# Designing a nanobody against a glutaredoxin family protein

The target is a glutaredoxin family protein from Mycobacteriales.

Target sequence: MPEITVYGRPGCGQCLATTQHLTRRGVPHAYVDVSADPAGVEVVTSLGYQALPVVVAGDVHWSGYRHTRLQRLAEIHATCPDLAVLEPAAIDYLAGDPDA

Starting nanobody sequence: QVQLVESGGGSVQAGGSLRLSCAASGNTFHIRTMGWFRQGPGKEREGVASIRRSYGTTYYTDSVKGRFTISQDNAKNTIYLQMNSLKPEDTAMYFCAGTPLARPRELTTSHVLYWGRGTQVTVSS

Every structure here, and every gain, loss or tie in binding, is a computed estimate rather than a measurement.

## Trial 1: Binder positions 55 and 114

Will changing tyrosine 55 to isoleucine and tyrosine 114 to phenylalanine strengthen binding? In the starting design, our first reference, Tyr55 in CDR2 rests against target Glu3 and Asp82, while Tyr114 in CDR3 grazes target Ala39 and Glu42.

No, predicted binding is far weaker. Ile55 only brushes target Asp82, and Phe114 only target Glu42. Losing the broad ring at 55 may matter, but the changes cannot be separated here.

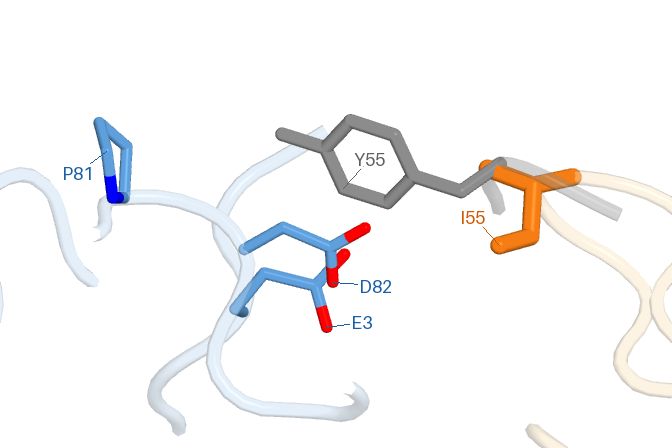
Tyrosine 55 to isoleucine, with the old side chain gray, the new one orange, and target Glu3, Pro81 and Asp82 blue. In every panel, a dashed line is a polar contact in that particular model; the text follows the consensus of the predictions, so the two can differ.

## Trial 2: Binder position 55

Consider tyrosine 55 to glutamate, replacing that same ring beside target Glu3 and Asp82. Does it raise, lower or preserve binding?

It lowers predicted binding. Glu55 brings a negative charge close to target Asp82, so repulsion probably compounds the lost packing.

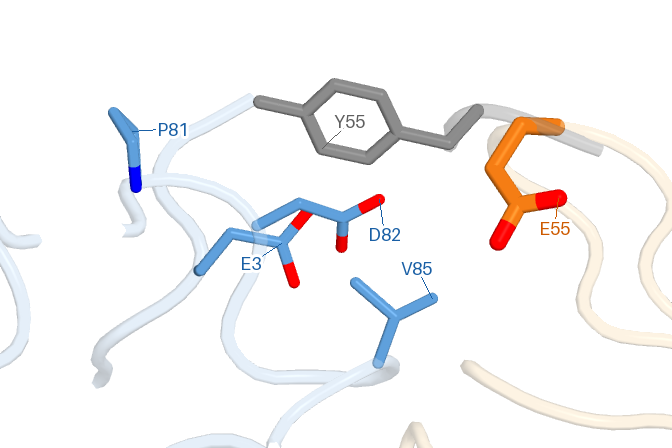
Tyrosine 55 to glutamate, with target Glu3, Pro81, Asp82 and Val85.

## Trial 3: Binder positions 113 and 114

Is changing leucine 113 to isoleucine and tyrosine 114 to alanine good or bad news? Leu113 lies against Glu42 and Val43 on a target helix that Tyr114 only skims.

Bad news: modelled binding suffers. Ile113 keeps both partners, but Ala114 makes no lasting contact, and binder Asn27 loses its hydrogen bond to target Asp37. Either change could be responsible.

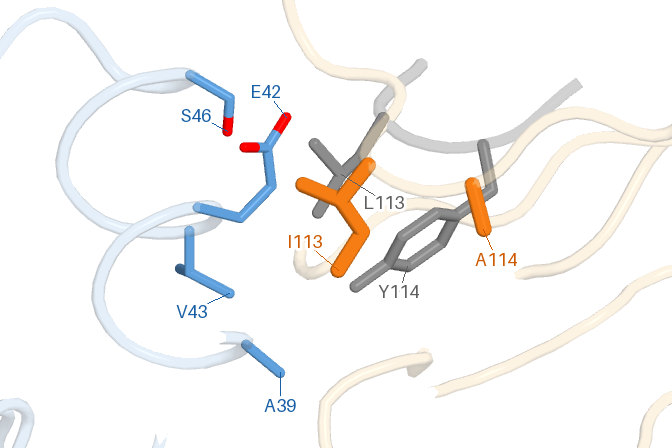
Leucine 113 to isoleucine and tyrosine 114 to alanine, with target Ala39, Glu42, Val43 and Ser46.

## Trial 4: Binder positions 54 and 113

Would serine 54 to isoleucine with leucine 113 to threonine improve on the reference? Ser54 in CDR2 hardly reaches target Met1 and Glu3; Leu113 meets target Glu42 and Val43.

Yes, it is a predicted improvement, and both changes enter the new reference. Ile54 settles against target Met1, a natural hydrophobic partner. Thr113 keeps leucine's contacts and adds a hydrogen bond to target Ser46, while binder Tyr114 gains one to the backbone of target Ala39. Both changes plausibly help, though neither is tested alone.

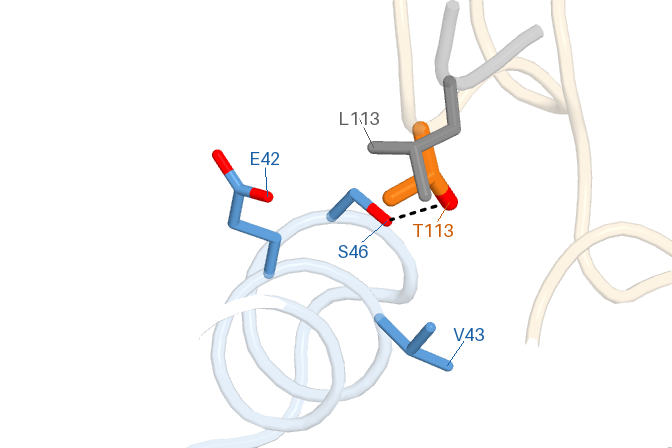
Leucine 113 to threonine, with target Glu42, Val43 and Ser46.

## Trial 5: Binder position 114

Will tyrosine 114 to asparagine let the binder engage more strongly? Besides its hydrogen bond, the tyrosine now leans on target Ala39 and Glu42.

No, it is expected to engage far less strongly. The binder cannot be placed reliably, so there are no contacts to interpret. Perhaps a short polar amide cannot cover the helix as a ring does.

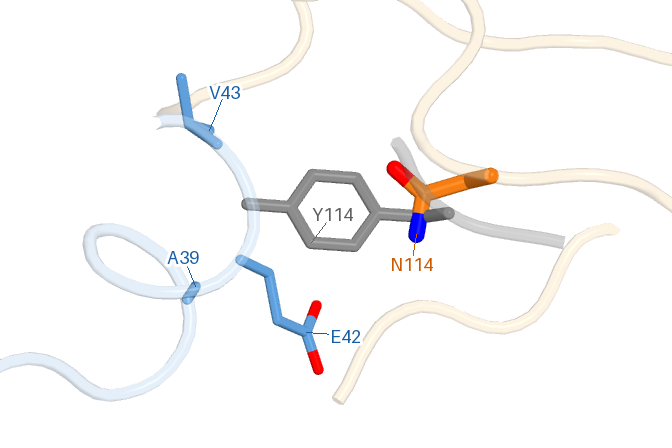
Tyrosine 114 to asparagine, with target Ala39, Glu42 and Val43.

## Trial 6: Binder positions 29 and 100

Take phenylalanine 29 to glycine with proline 100 to leucine. Phe29 in CDR1 covers target Ala30 and Val32, and Pro100 in CDR3 touches target Val43. Does binding rise, fall or hold?

It falls steeply in the prediction, and the arrangement of the complex becomes uncertain. Glycine removes a hydrophobic ring, while leucine adds bulk and frees the backbone; either might unsettle its loop.

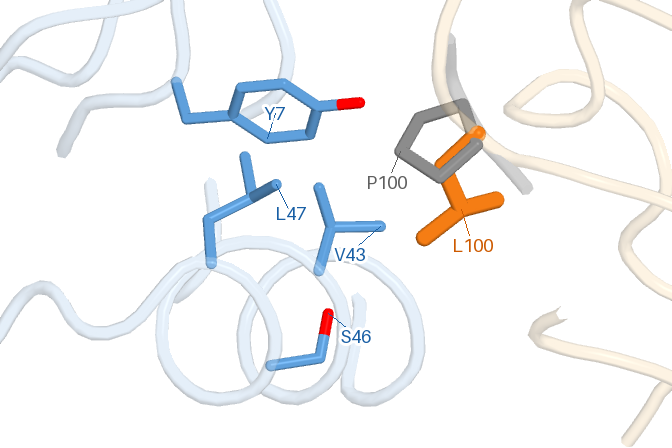
Proline 100 to leucine, with target Tyr7, Val43, Ser46 and Leu47.

## Trial 7: Binder positions 29 and 103

What is the news for phenylalanine 29 to arginine with arginine 103 to tryptophan? Phe29 sits on target Ala30 and Val32, and Arg103 in CDR3 forms a salt bridge with target Asp59.

Predicted binding suffers badly. Arg29 pairs with target Asp37, and Trp103 makes a backbone hydrogen bond to target Asp59. These apparently cannot repay the lost ring packing and two lost bridges to Asp59, since binder Arg105 lets go too.

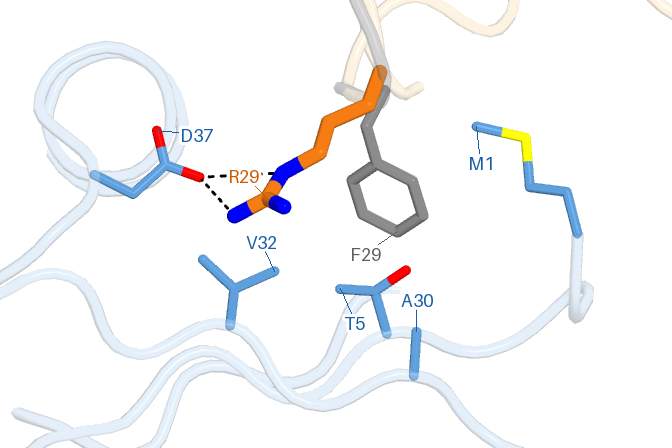
Phenylalanine 29 to arginine, with target Met1, Thr5, Ala30, Val32 and Asp37.

## Trial 8: Binder positions 32 and 102

Is arginine 32 to asparagine with alanine 102 to leucine an improvement? Arg32 in CDR1 touches target Met1 and hydrogen-bonds to target Thr5 and the Pro2 backbone. Ala102 in CDR3 bonds backbone to backbone with target Gly58.

No, it is a computed step backward. Leu102 keeps the backbone bond and adds contact with target Glu3 and Ala84, but Asn32 retains only Met1. The lost hydrogen bonds may outweigh the extra packing, or leucine may itself fit poorly.

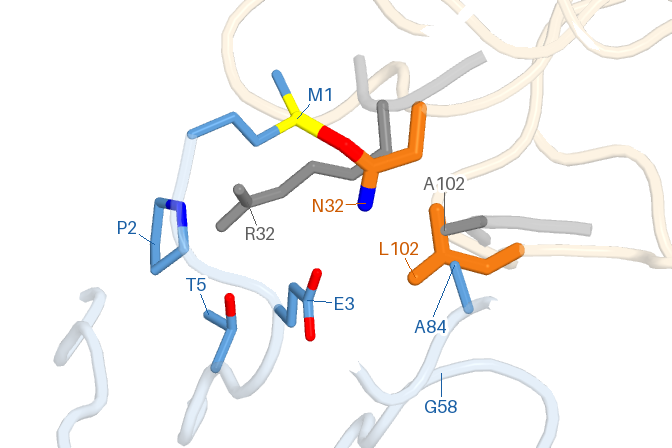
Alanine 102 to leucine and arginine 32 to asparagine, with target Met1, Pro2, Glu3, Thr5, Gly58 and Ala84.

## Trial 9: Binder positions 105 and 114

Will arginine 105 to glutamine with tyrosine 114 to phenylalanine tighten the grip? Arg105 in CDR3 has a salt bridge to target Asp59, and Tyr114 a hydrogen bond to target Ala39.

No, the predicted grip is about the same, and the reference stays. Gln105 finds no stable partner, while Phe114 lies across target Ala39, Glu42 and Val43. Both changes could be neutral, or they could cancel.

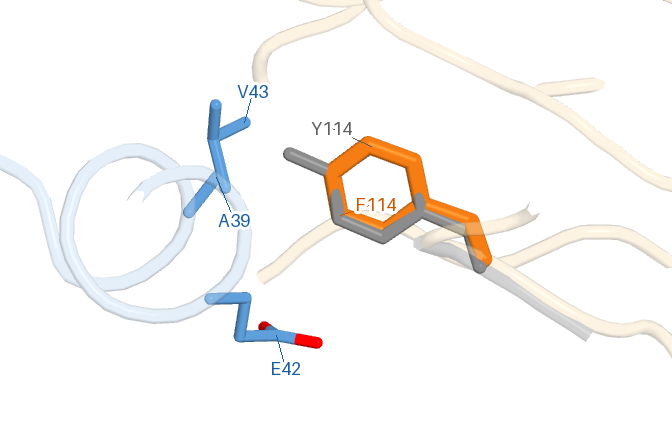
Tyrosine 114 to phenylalanine, with target Ala39, Glu42 and Val43.

## Trial 10: Binder position 100

Consider proline 100 to alanine, where the proline meets target Val43. Does it raise, lower or preserve binding?

It roughly preserves computed binding and is not carried forward. Alanine still reaches Val43, suggesting that a small nonpolar side chain suffices without proline's ring.

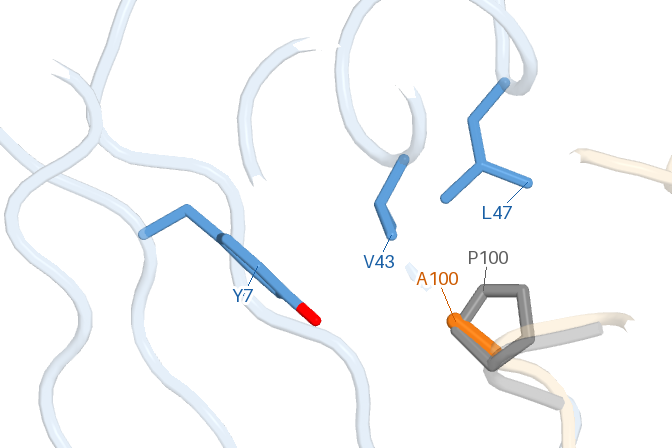
Proline 100 to alanine, with target Tyr7, Val43 and Leu47.

## Trial 11: Binder positions 102 and 113

Is alanine 102 to leucine with threonine 113 to leucine good or bad news? Ala102 pairs with the backbone of target Gly58, and Thr113 hydrogen-bonds to target Ser46.

Very bad news for predicted binding. Both bonds disappear, although Leu102 touches target Gly58, Leu83 and Ala84 and makes a backbone hydrogen bond to target Asp59. Added hydrophobic bulk seems a poor exchange for the original bonds.

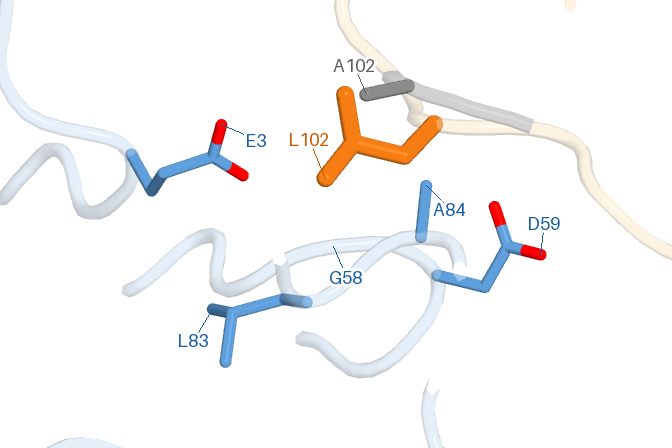
Alanine 102 to leucine, with target Glu3, Gly58, Asp59, Leu83 and Ala84.

## Trial 12: Binder position 114

Would tyrosine 114 to phenylalanine alone improve on the reference? The tyrosine contacts target Ala39 and Glu42 and hydrogen-bonds to the Ala39 backbone.

Yes, predicted binding improves, and this becomes the reference. Phe114 gives up the bond but adds target Val43, so this spot appears to reward nonpolar packing. In hindsight, losing Arg105 probably offsets this gain in trial 9. Suspicion in trial 1 shifts toward Ile55, though the surrounding design differs there.

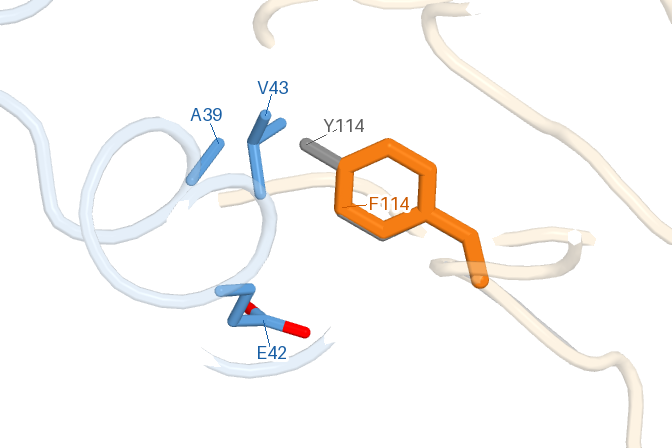
Tyrosine 114 to phenylalanine, beside target Ala39, Glu42 and Val43.

## Trial 13: Binder positions 102 and 114

Will alanine 102 to tryptophan with phenylalanine 114 to tyrosine engage the target more strongly? Ala102 adjoins target Gly58, and Phe114 spans target Ala39, Glu42 and Val43.

No, less strongly in the model. Trp102 reaches target Met1, Glu3 and Ala84, but binder Arg32 loses both hydrogen bonds, possibly through crowding. The return to tyrosine, which forfeits Val43, could explain the decline by itself.

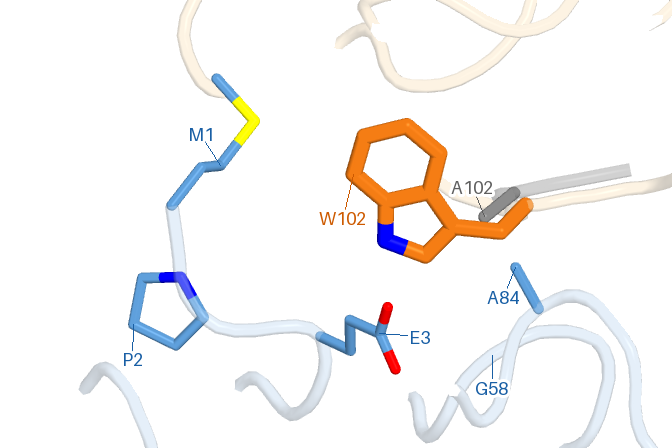
Alanine 102 to tryptophan, with target Met1, Pro2, Glu3, Gly58 and Ala84.

## Trial 14: Binder position 103

Take arginine 103 to lysine. The arginine both presses against target Asp59 and forms a salt bridge with it. Does binding rise, fall or hold?

It is predicted to fall. Lys103 keeps the positive charge yet scarcely meets Asp59. Arginine's longer reach and flat, forked tip probably matter as well as its charge.

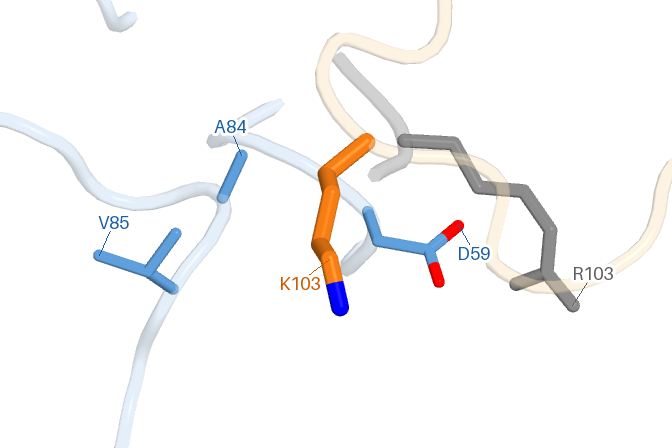
Arginine 103 to lysine, with target Asp59, Ala84 and Val85.

## Trial 15: Binder position 114

What news does phenylalanine 114 to leucine bring? The ring being replaced covers target Ala39, Glu42 and Val43.

Modelled binding suffers greatly. Leu114 holds no consistent contact, and binder Thr113 slips off target Glu42. Hydrophobicity alone seems insufficient; the helix likely needs the length and breadth of an aromatic ring.

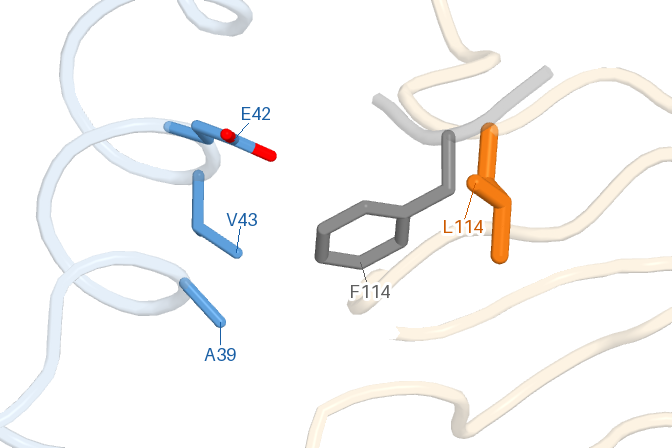
Phenylalanine 114 to leucine, with target Ala39, Glu42 and Val43.

## Trial 16: Binder positions 29 and 113

Is phenylalanine 29 to serine with threonine 113 to leucine an improvement? Phe29 now rests on target Met1 and Val32, and Thr113 on target Glu42, Val43 and Ser46.

No, it is a large predicted step backward. Ser29 merely grazes target Met1, and Leu113 touches only target Ser46, without the hydrogen bond. Two patches lose contact together, so the blame may be shared.

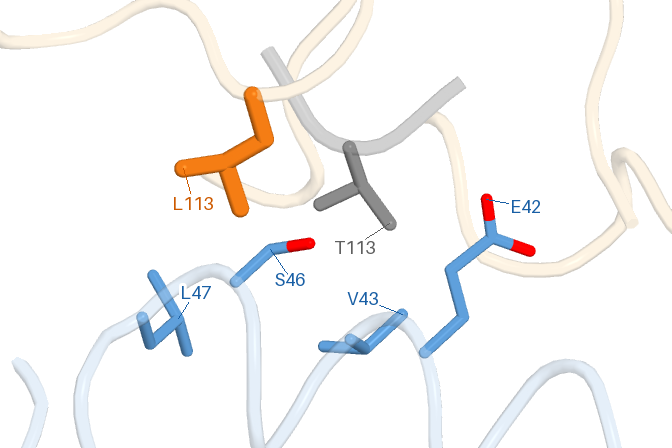
Threonine 113 to leucine, with target Glu42, Val43, Ser46 and Leu47.

## Trial 17: Binder position 32

Will arginine 32 to histidine strengthen binding? The arginine lies along target Met1 and hydrogen-bonds to target Pro2 and Thr5.

No, weaker binding is expected. His32 keeps Met1 and the bond to the Pro2 backbone but misses Thr5. Like asparagine earlier, it is probably too short to span all three.

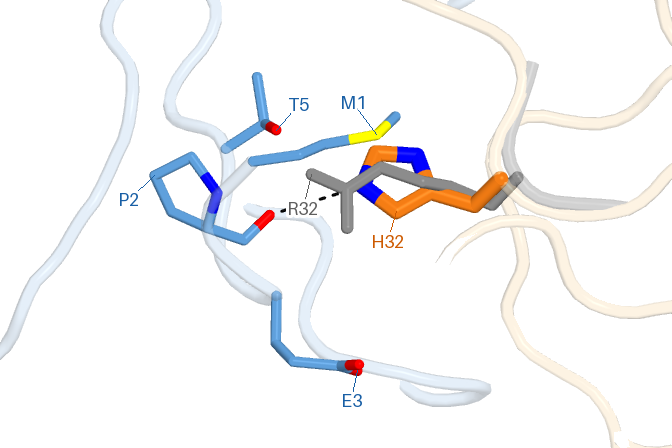
Arginine 32 to histidine, with target Met1, Pro2, Glu3 and Thr5.

## Trial 18: Binder position 104

Consider proline 104 to glycine, where the CDR3 proline sits against target Ala84. Does it raise, lower or preserve binding?

It lowers predicted binding. Gly104 hardly reaches Ala84, binder Leu101 loses target Leu47, and binder Phe114 loses target Ala39. A more flexible loop could explain these scattered losses.

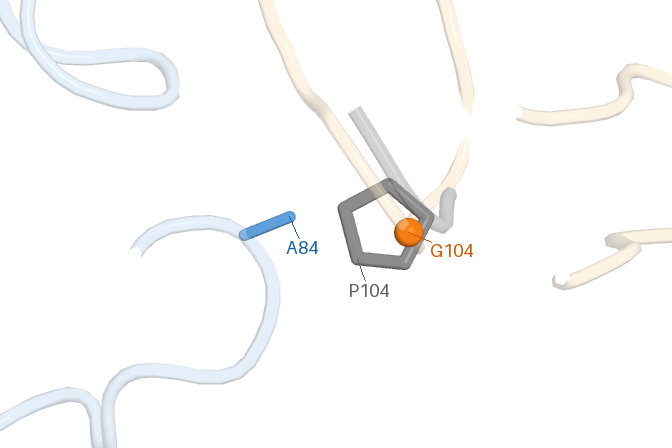
Proline 104 to glycine, with target Ala84.

## What this target wants from a binder

The best design comes from trial 12 and carries serine 54 to isoleucine, leucine 113 to threonine and tyrosine 114 to phenylalanine. It is predicted to bind far better than the start, with a confidently modelled interface.

Final sequence: QVQLVESGGGSVQAGGSLRLSCAASGNTFHIRTMGWFRQGPGKEREGVASIRRIYGTTYYTDSVKGRFTISQDNAKNTIYLQMNSLKPEDTAMYFCAGTPLARPRELTTSHVTFWGRGTQVTVSS

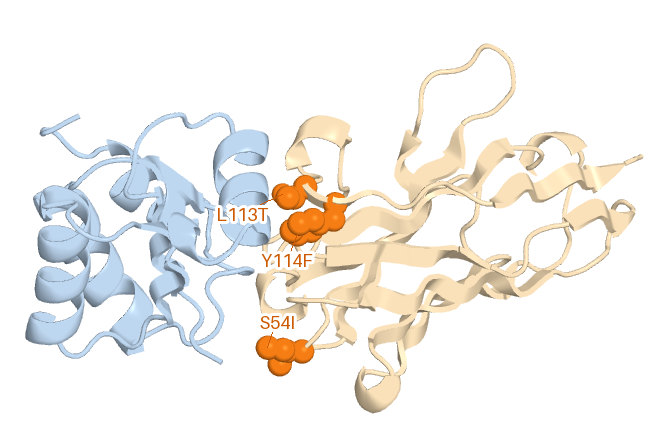
The final complex, with the target pale blue, the binder pale orange and side chains that differ from the start as orange spheres.

Along the target helix from Ala39 to Ser46, the predictions favor a nonpolar aromatic ring at binder position 114, the only gain shown by a single change. They also favor a small hydrogen-bonding threonine at 113 and hydrophobic side chains at 29 and 54 near target Met1, though that evidence comes from paired changes. Position 100 accepts proline or alanine.

Elsewhere they favor binder arginines: at 32 to reach target Thr5, and at 103 and probably 105 to hold target Asp59. Binder Tyr55, small Ala102 and rigid Pro104 look worth keeping. Binder Asn27, His30, Arg52 and Leu101 also carry the interface but remain untested.

The predictions discourage a negative charge near target Asp82, shorter substitutes for those arginines, glycine at 104 and loss of the ring at 114. No design with extra bulk at 102 comes out ahead, despite its added contacts.